# Designing a helical minibinder against ribonuclease VapC

VapC is a bacterial ribonuclease, the toxin of a toxin–antitoxin pair. The site on it was a largely helical surface, with acidic side chains interspersed among exposed hydrophobic ones.

Target sequence: MKLVDTSSWVEYLRDRESEAGDTVEVLVLSGEAAWCDITLVELWQGVRGAREKRELAAMEDEIEHVPVDATVWRLASKLALRSREKGLTVPLSDLVIAACAVAHGLELEHCDKHFDALLPLAKAL

Starting binder, 87 residues: MVEELTDEDKEKLDELMEQLLDIGIFYKYSKDKKELKKVHEKFIEVLKILFEFKKKYKDNPKFQKVYKLREKYRKIIVRIKRILKKQ

Predicted starting complex, target first:
């Protein structure tokens, strides 16, 4: 099971025929895709048209939800400080998503370069 | 640009097409959860190989013919996945 970031979900939902979208299609159809609720909020924020609304609503019942619990929030706070010390400026959502993946021992599927730096930092905490 | 299929890759693509067609036949006639699970797993294998082929051959007409078939069988696999989860 893999946690899937907003960037990769968008590739899949918009049918962009990218490697990221293809990877997500395999994860969804194999039942190995998961998200946390911050990703779900971001997807709803960007959804367009009746087709995408119906698809996203159906996915809420099918996609595994990974909890953003107290452990995740604590790791995200540590990661926020460490990323600033390393000169990284990243969105709050990326901090929480990276912390969620690491705290739950999940690989993260993404196509956002922020995670190339964030994931090693989170794993070292 | 359109990448030409090697003879080996042409044979593999023909095999993938046959496997997709077989999935449709199996789903139509199978009601057993164990057989549906095998169909589901086979489709995931086919899909992974198609996506590897896409990296090299995405604009090739023979590849595109097989690739477009996945959409038809994708809907079947969504139905199978729901059956396996709920029963």
């Amino acid at each position: 099971m893999k946690l899937v970031d907003t960037s990769s979900w968008v590739e899949y939902l918009r049918d962009r025929e990218s490697e990221a979208g293809d990877t997500v299609e395999v994860l969804v159809l194999s039942g190995e895709a998961a998200w946390c609720d911050i990703t779900l909020v971001e997807l709803w924020q960007g959804v367009r048209g009746a087709r995408e609304k119906r698809e996203l609503a159906a996915m809420e019942d099918e996609i595994e939800h990974v909890p953003v619990d107290a452990t995740v929030w604590r790791l995200a706070s540590k990661l926020a400080l460490r990323s600033r010390e390393k000169g990284l400026t990243v969105p709050l959502s990326d901090l929480v998503i990276a912390a969620c993946a690491v705290a739950h021992g999940l690989e993260l599927e993404h196509c956002d370069k922020h995670f190339d730096a964030l994931l090693p930092l989170a794993k070292a905490l | 640009m359109v990448e030409e299929l090697t003879d080996e890759d042409k044979e593999k693509l023909d095999e993938l097409m046959e496997q997709l067609l077989d999935i449709g036949i199996f789903y139509k006639y199978s009601k057993d959860k164990k057989e549906l699970k095998k169909v589901h797993e086979k489709f995931i294998e086919v899909l992974k190989i198609l996506f590897e082929f896409k990296k090299k051959y995405k604009d090739n007409p023979k590849f595109q013919k097989v690739y477009k078939l996945r959409e038809k069988y994708r809907k079947i696999i969504v139905r199978i996945k729901r059956i396996l989860k709920k029963q």

Every structure and binding outcome described here was computed rather than measured.

At the start, the binder's second helix laid F43, I44, L47 and F51 over the patch around target V26 and L29, while binder K54 paired with target D22. From the third helix, R70 and R74 formed salt bridges with target E25, and R82 with target E62. Each design was made from, and compared with, the best binder so far, called the reference. All substitutions were in the binder.

## Design 1: K81P and K85R

K81P and K85R, both in the third helix, were predicted to be harmful. K81 had donated a hydrogen bond to the backbone of target V28, whereas proline rested against target L29 and G31. Position 85 stayed on the fringe of the interface. Proline lacks the amide hydrogen a helix needs and may have distorted this one, although it was not tested alone.

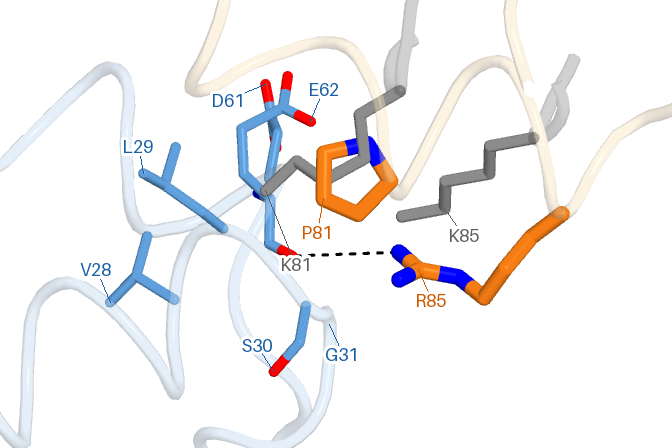
K81P and K85R near target V28, L29, G31 and E62, with old side chains in gray, new ones in orange and target residues in blue. Here and below, any dashes link polar atoms that lie close in one sampled model; only those that persist from model to model count as bonds in the text.

## Design 2: F51Y and I77L

Pairing F51Y with I77L was also harmful in the prediction. F51 had lain across target D22, E25 and V26, and tyrosine exchanged the packing on E25 for a hydrogen bond. L77, in the third helix, made firmer contact with target L29, but binder L47 lost target V26. The new bond may not have repaid the cost of taking a hydroxyl out of water.

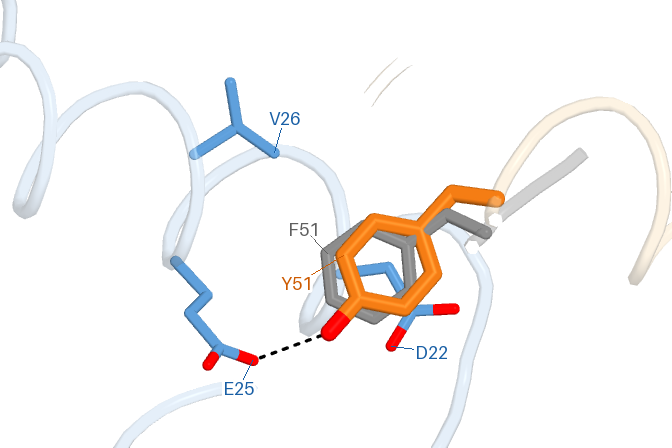
F51Y beside target D22, E25 and V26.

## Design 3: K55R and K81M

K55R with K81M was predicted to be helpful, and this design became the reference. In the second helix, R55 turned a simple contact with target E19 into a salt bridge. M81 gave up lysine's hydrogen bond to the backbone of target V28 and settled against target L29, a natural partner for a flexible, nonpolar side chain. Either change could have supplied the gain.

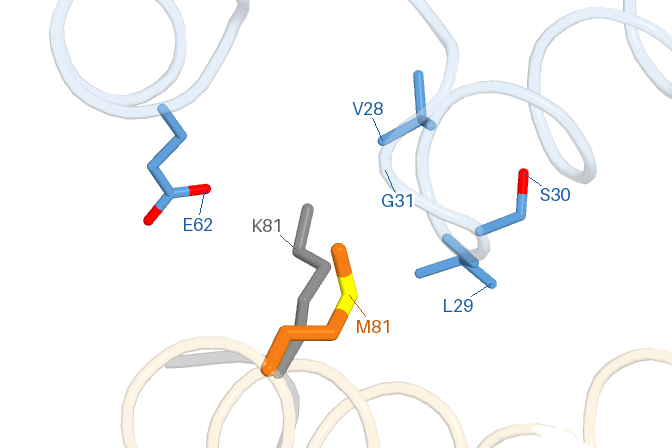
K81M with target V28, L29, S30, G31 and E62.

## Design 4: K34E and R55K

The prediction for K34E and R55K was that they were harmless but brought no benefit, so the reference stood. Position 34 had no steady target contact in either form. Restoring K55 removed the salt bridge to target E19, while binder K58 picked one up with target E17. Either the arginine mattered little or the other changes compensated.

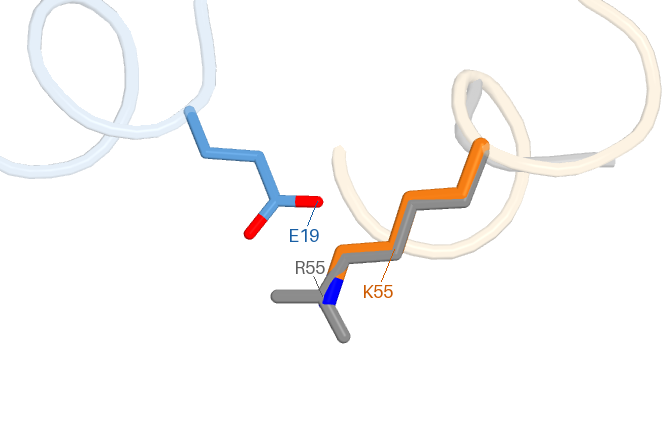
R55K next to target E19.

## Design 5: D7K, F43Y, R70A and M81Q

Together, D7K, F43Y, R70A and M81Q were predicted to be harmful. Alanine removed R70's salt bridge to target E25. Q81 traded packing on target L29 for a hydrogen bond to the backbone of target V28, and Y43 only grazed that same leucine. Position 7 lay outside the interface. Lost charge pairing and thinner hydrophobic cover were both plausible causes.

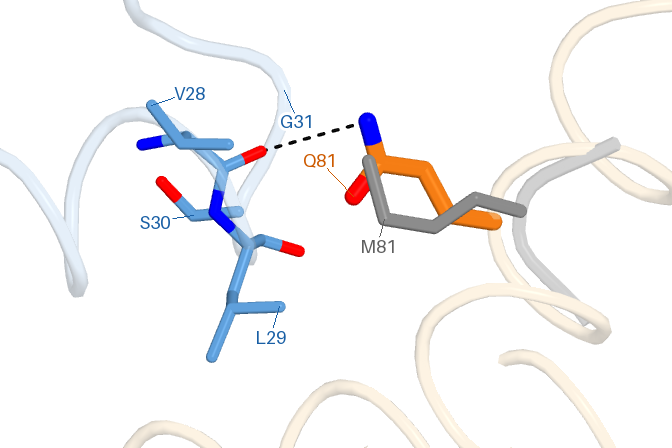
M81Q alongside target V28, L29, S30 and G31.

## Design 6: K54M and V78I

K54M and V78I came out as strongly harmful in the prediction. Methionine has roughly lysine's reach without its charge, and the salt bridge to target D22 vanished with no steady contact in its place. In the third helix, I78 leaned on target L29 more fully than valine had. The missing charge seemed the likelier cause, though neither substitution was isolated.

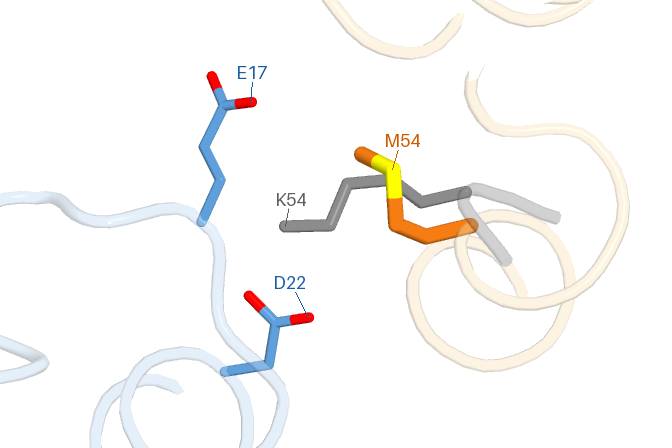
K54M near target E17 and D22.

## Design 7: L47F and Y67D

Combining L47F with Y67D was predicted to be very harmful. Position 47 moved from target V26 to L29, and binder F43 lost its hold on that leucine, as though the new ring had crowded it out. D67 lost tyrosine's faint contact with target D22 and added negative charge near an acidic surface. Binder E71 also came close to the like-charged target E25.

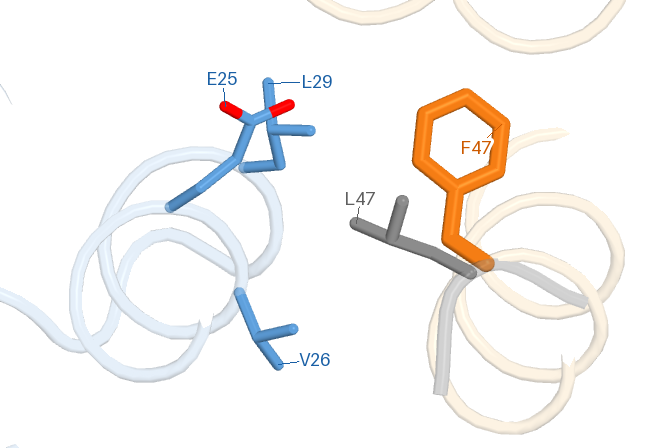
L47F with target E25, V26 and L29.

## Design 8: F51Q, V78L, M81H and R82N

A harmful effect was predicted for F51Q, V78L, M81H and R82N. Q51 hydrogen-bonded to target E25 and the backbone of target D22, but no longer covered target V26. L78 met target L29, and H81 shifted to target G31. The salt bridges from binder R82 to target E62 and from binder R74 to target E25 disappeared. The new contacts, including one between binder K85 and target E64, apparently did not make up the difference.

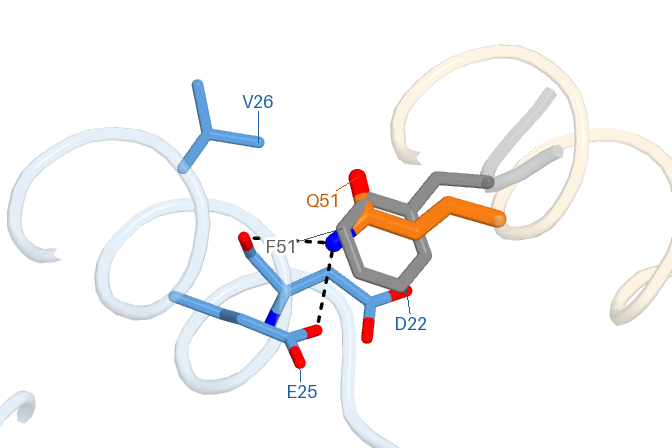
F51Q beside target D22, E25 and V26.

## Design 9: F63T and R70A

F63T plus R70A was predicted to be severely harmful. The binder could not be placed reliably on the target, so there were no new contacts to interpret. In the reference, R70 had paired with target E25, while F63, also in the third helix, had no steady target contact. Losing the salt bridge may have mattered, as might an effect of threonine on the binder's own fold.

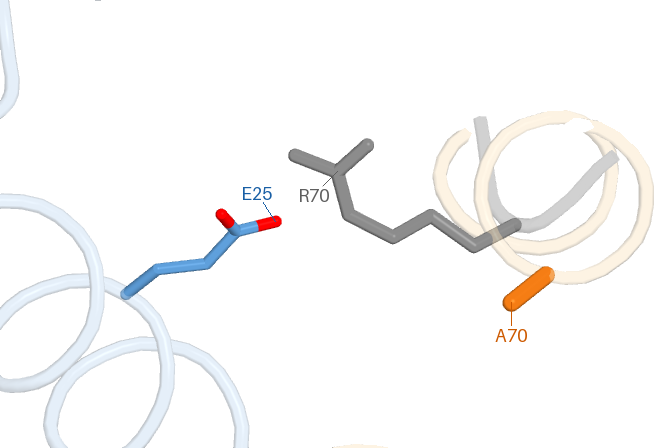
The site of R70A with target E25.

## Design 10: F51Y and K54A

For F51Y with K54A, the predicted effect was very harmful. This time tyrosine kept the packing on target D22, E25 and V26 while hydrogen-bonding to E25. Alanine, however, could not replace K54's salt bridge to target D22. Both designs that had removed this lysine fared very poorly, which suggested that its charge was important.

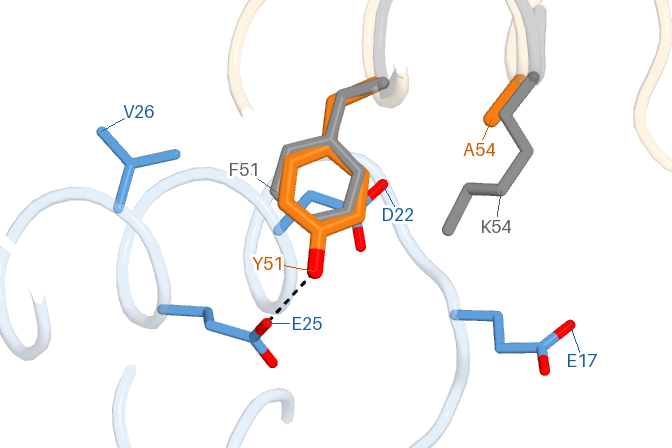
F51Y and K54A near target E17, D22, E25 and V26.

## Design 11: M1S, L21K, F43Y and K72I

M1S, L21K, F43Y and K72I were predicted to be helpful, and all were carried into the new reference. Only position 43 steadily touched the target, with tyrosine resting on target L29 as phenylalanine had.

Elsewhere, binder H40 gained packing on target L29, binder R70 added a salt bridge to target D15, and binder L47 lost target V26. Binder R74 now hydrogen-bonded to the backbone of target Y12 and paired with target E55. The substituted residues' own contacts did not explain the gain, which may have come indirectly from how the helices sat.

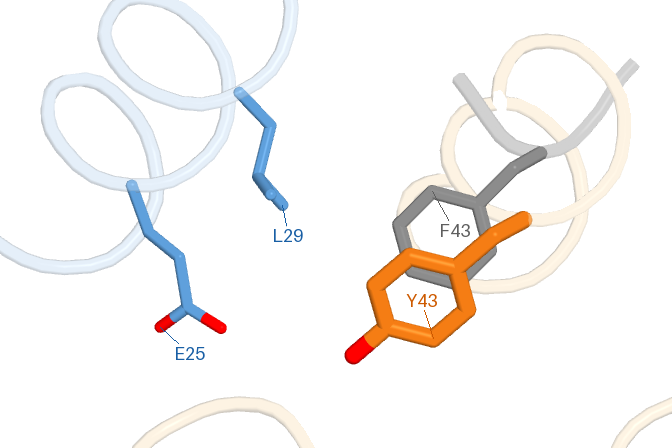
F43Y next to target E25 and L29.

## Design 12: K54N, R55K, R70Y and R74Q

The set K54N, R55K, R70Y and R74Q was predicted to be severely harmful, and it yielded no trustworthy model of the complex. In the reference, K54 had paired with target D22, R55 with target E19, R70 with target D15 and E25, and R74 with target E55. Of these positions, only 55 stayed positive. Stripping so much complementary charge probably undermined recognition of the acidic surface.

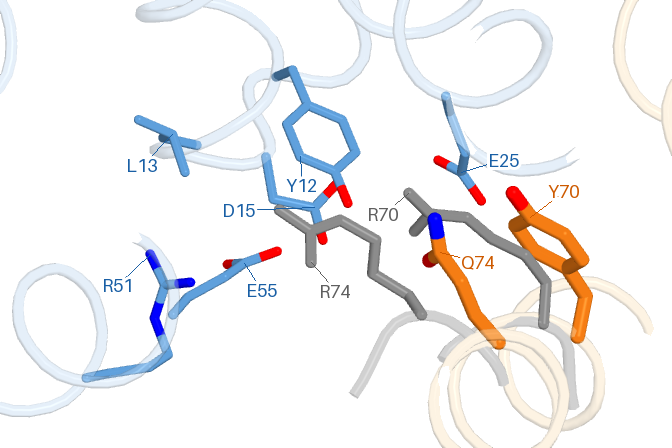
R74Q and R70Y, with the variant laid onto the earlier design's pose, among target Y12, D15, E25, R51 and E55.

## Design 13: Y43V and F51Y

Y43V together with F51Y was strongly harmful by prediction. The short valine lost the contact that Y43 had made with target L29. Y51 again exchanged packing on target E25 for a hydrogen bond. The whole binder shifted, and its R70 parted from target D15, suggesting that the original pair of rings had helped seat the second helix.

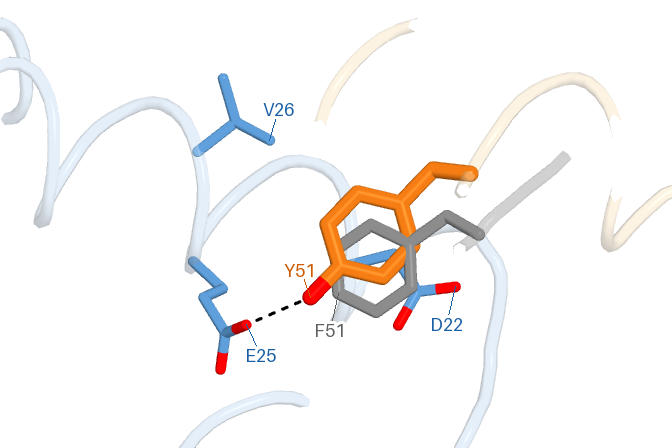
F51Y with target D22, E25 and V26.

## Design 14: H40W and R74I

H40W and R74I were predicted to be very harmful. Tryptophan preserved the hydrogen bond to the backbone of target L29, though its packing moved to target S30. Isoleucine only brushed target E25, forfeiting arginine's contacts with target Y12 and E55. Position 74 showed the greater disruption, as expected when a short nonpolar group replaces a long charged one, but the bulky tryptophan may have contributed.

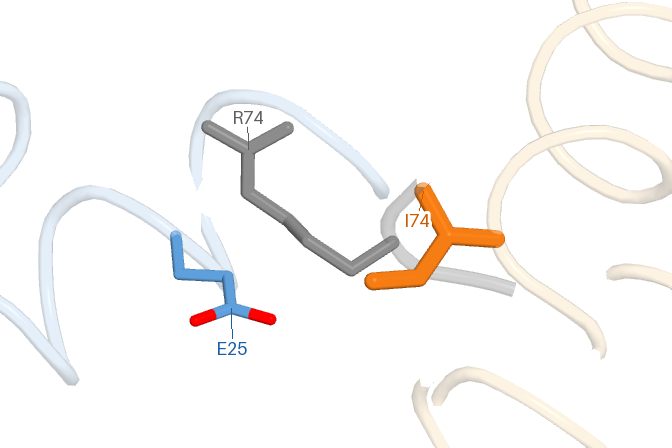
R74I near target E25, with the old binder laid onto the new pose.

## Design 15: L47F and R74A

A strongly harmful effect was likewise predicted for L47F with R74A. Alanine lost the contacts with target Y12 and E55, and relieving arginine's proximity to the positive target R51 evidently did not compensate. F47 moved from target E25 onto L29, while binder Y43 lost that leucine. This echoed design 7 and again suggested competition between the rings.

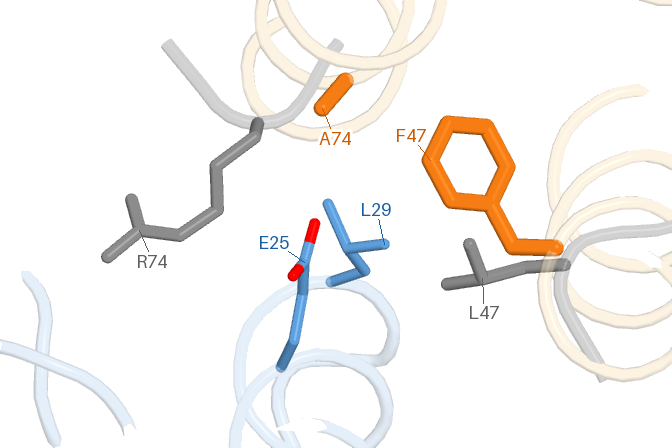
R74A and L47F near target E25 and L29, with the old binder laid onto the new pose.

## Design 16: Y67F and V78L

Y67F and V78L were predicted to be very harmful. Position 67 remained marginal, close to target E17. V78 had rested on target A58, whereas leucine only skimmed target E55, A58 and M59. Binder H40 lost its packing on target L29, as did binder I77 on target Y12. These modest changes did not readily explain so large a penalty.

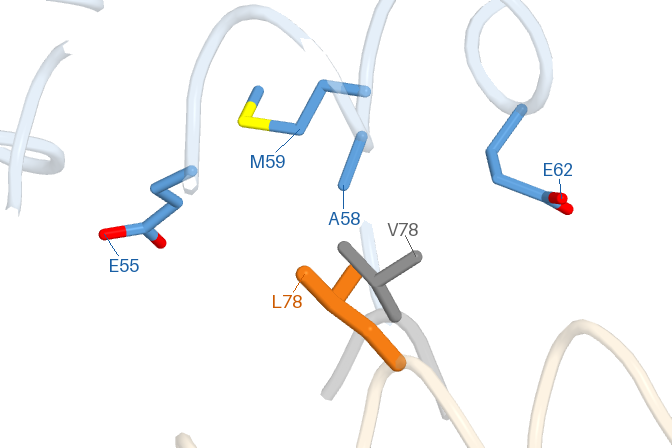
V78L among target E55, A58, M59 and E62.

## Design 17: K58H and V78F

K58H with V78F was predicted to be helpful, giving a new reference. In the binder's loop, H58 formed a hydrogen bond to target E17, which lysine had scarcely reached. F78 kept the contact with target A58 and extended across target V28, M59 and E62. Its broad ring appeared to fill a partly hydrophobic patch that valine and leucine had not. Binder R74 also gained a salt bridge to target D15, and the credit could not be assigned to either substitution alone.

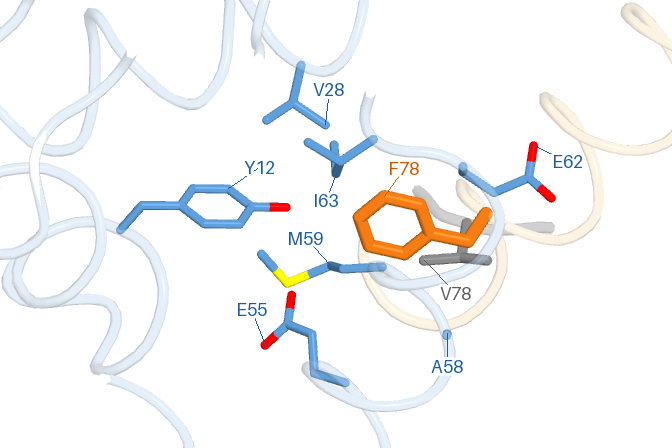
V78F among target Y12, V28, A58, M59 and E62.

## Design 18: R70A and F78V

The prediction for R70A with F78V was strongly harmful. Alanine abolished the salt bridges to target D15 and E25, and valine retained only a glancing contact with target E62. Binder H40 and Y43 also lost their packing on target L29, so the disturbance seemed to spread from the third helix to the second.

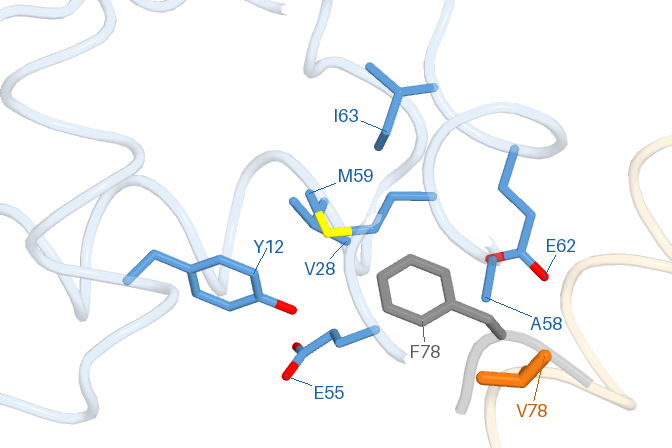
F78V among target Y12, V28, A58, M59 and E62.

## The resulting binder

Design 17 was the best overall and was predicted to be far better than the start. It carried M1S, L21K, F43Y, K55R, K58H, K72I, V78F and K81M, and its interface was modelled with confidence.

Final sequence: SVEELTDEDKEKLDELMEQLKDIGIFYKYSKDKKELKKVHEKYIEVLKILFEFKRKYHDNPKFQKVYKLREIYRKIIFRIMRILKKQ

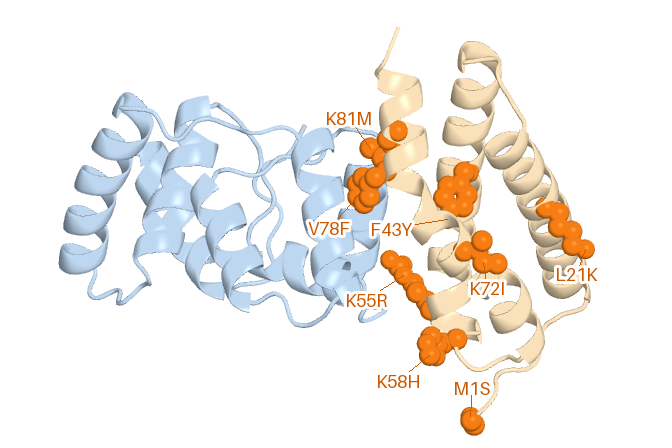
The whole final complex, with the target in pale blue, the binder in pale orange and side chains that differ from the start as orange spheres.

## What VapC wanted from a binder

The predictions favored hydrophobic packing at the center of the interface. On the binder, that meant an aromatic ring at 43 and isoleucine at 44 against target L29, leucine at 47, and phenylalanine at 51 across target D22, E25 and V26. In the third helix, they favored phenylalanine at 78 over target V28, A58 and M59, with methionine nearby at 81.

Around this center they favored long, positive side chains: K54 for target D22, R70 for target D15 and E25, R74 for target Y12, D15 and E55, and R82 for target D61 and E62. Binder histidines at 40 and 58 supplied hydrogen bonds, and position 55 appeared to accept lysine or arginine.

The predictions disfavored designs that removed the charge at binder 54, 70 or 74, placed tyrosine or glutamine at 51, or introduced valine at 43, phenylalanine at 47, leucine at 78 or proline at 81. Because substitutions always came in groups, these preferences were inferences, best supported where the same result recurred with different partners.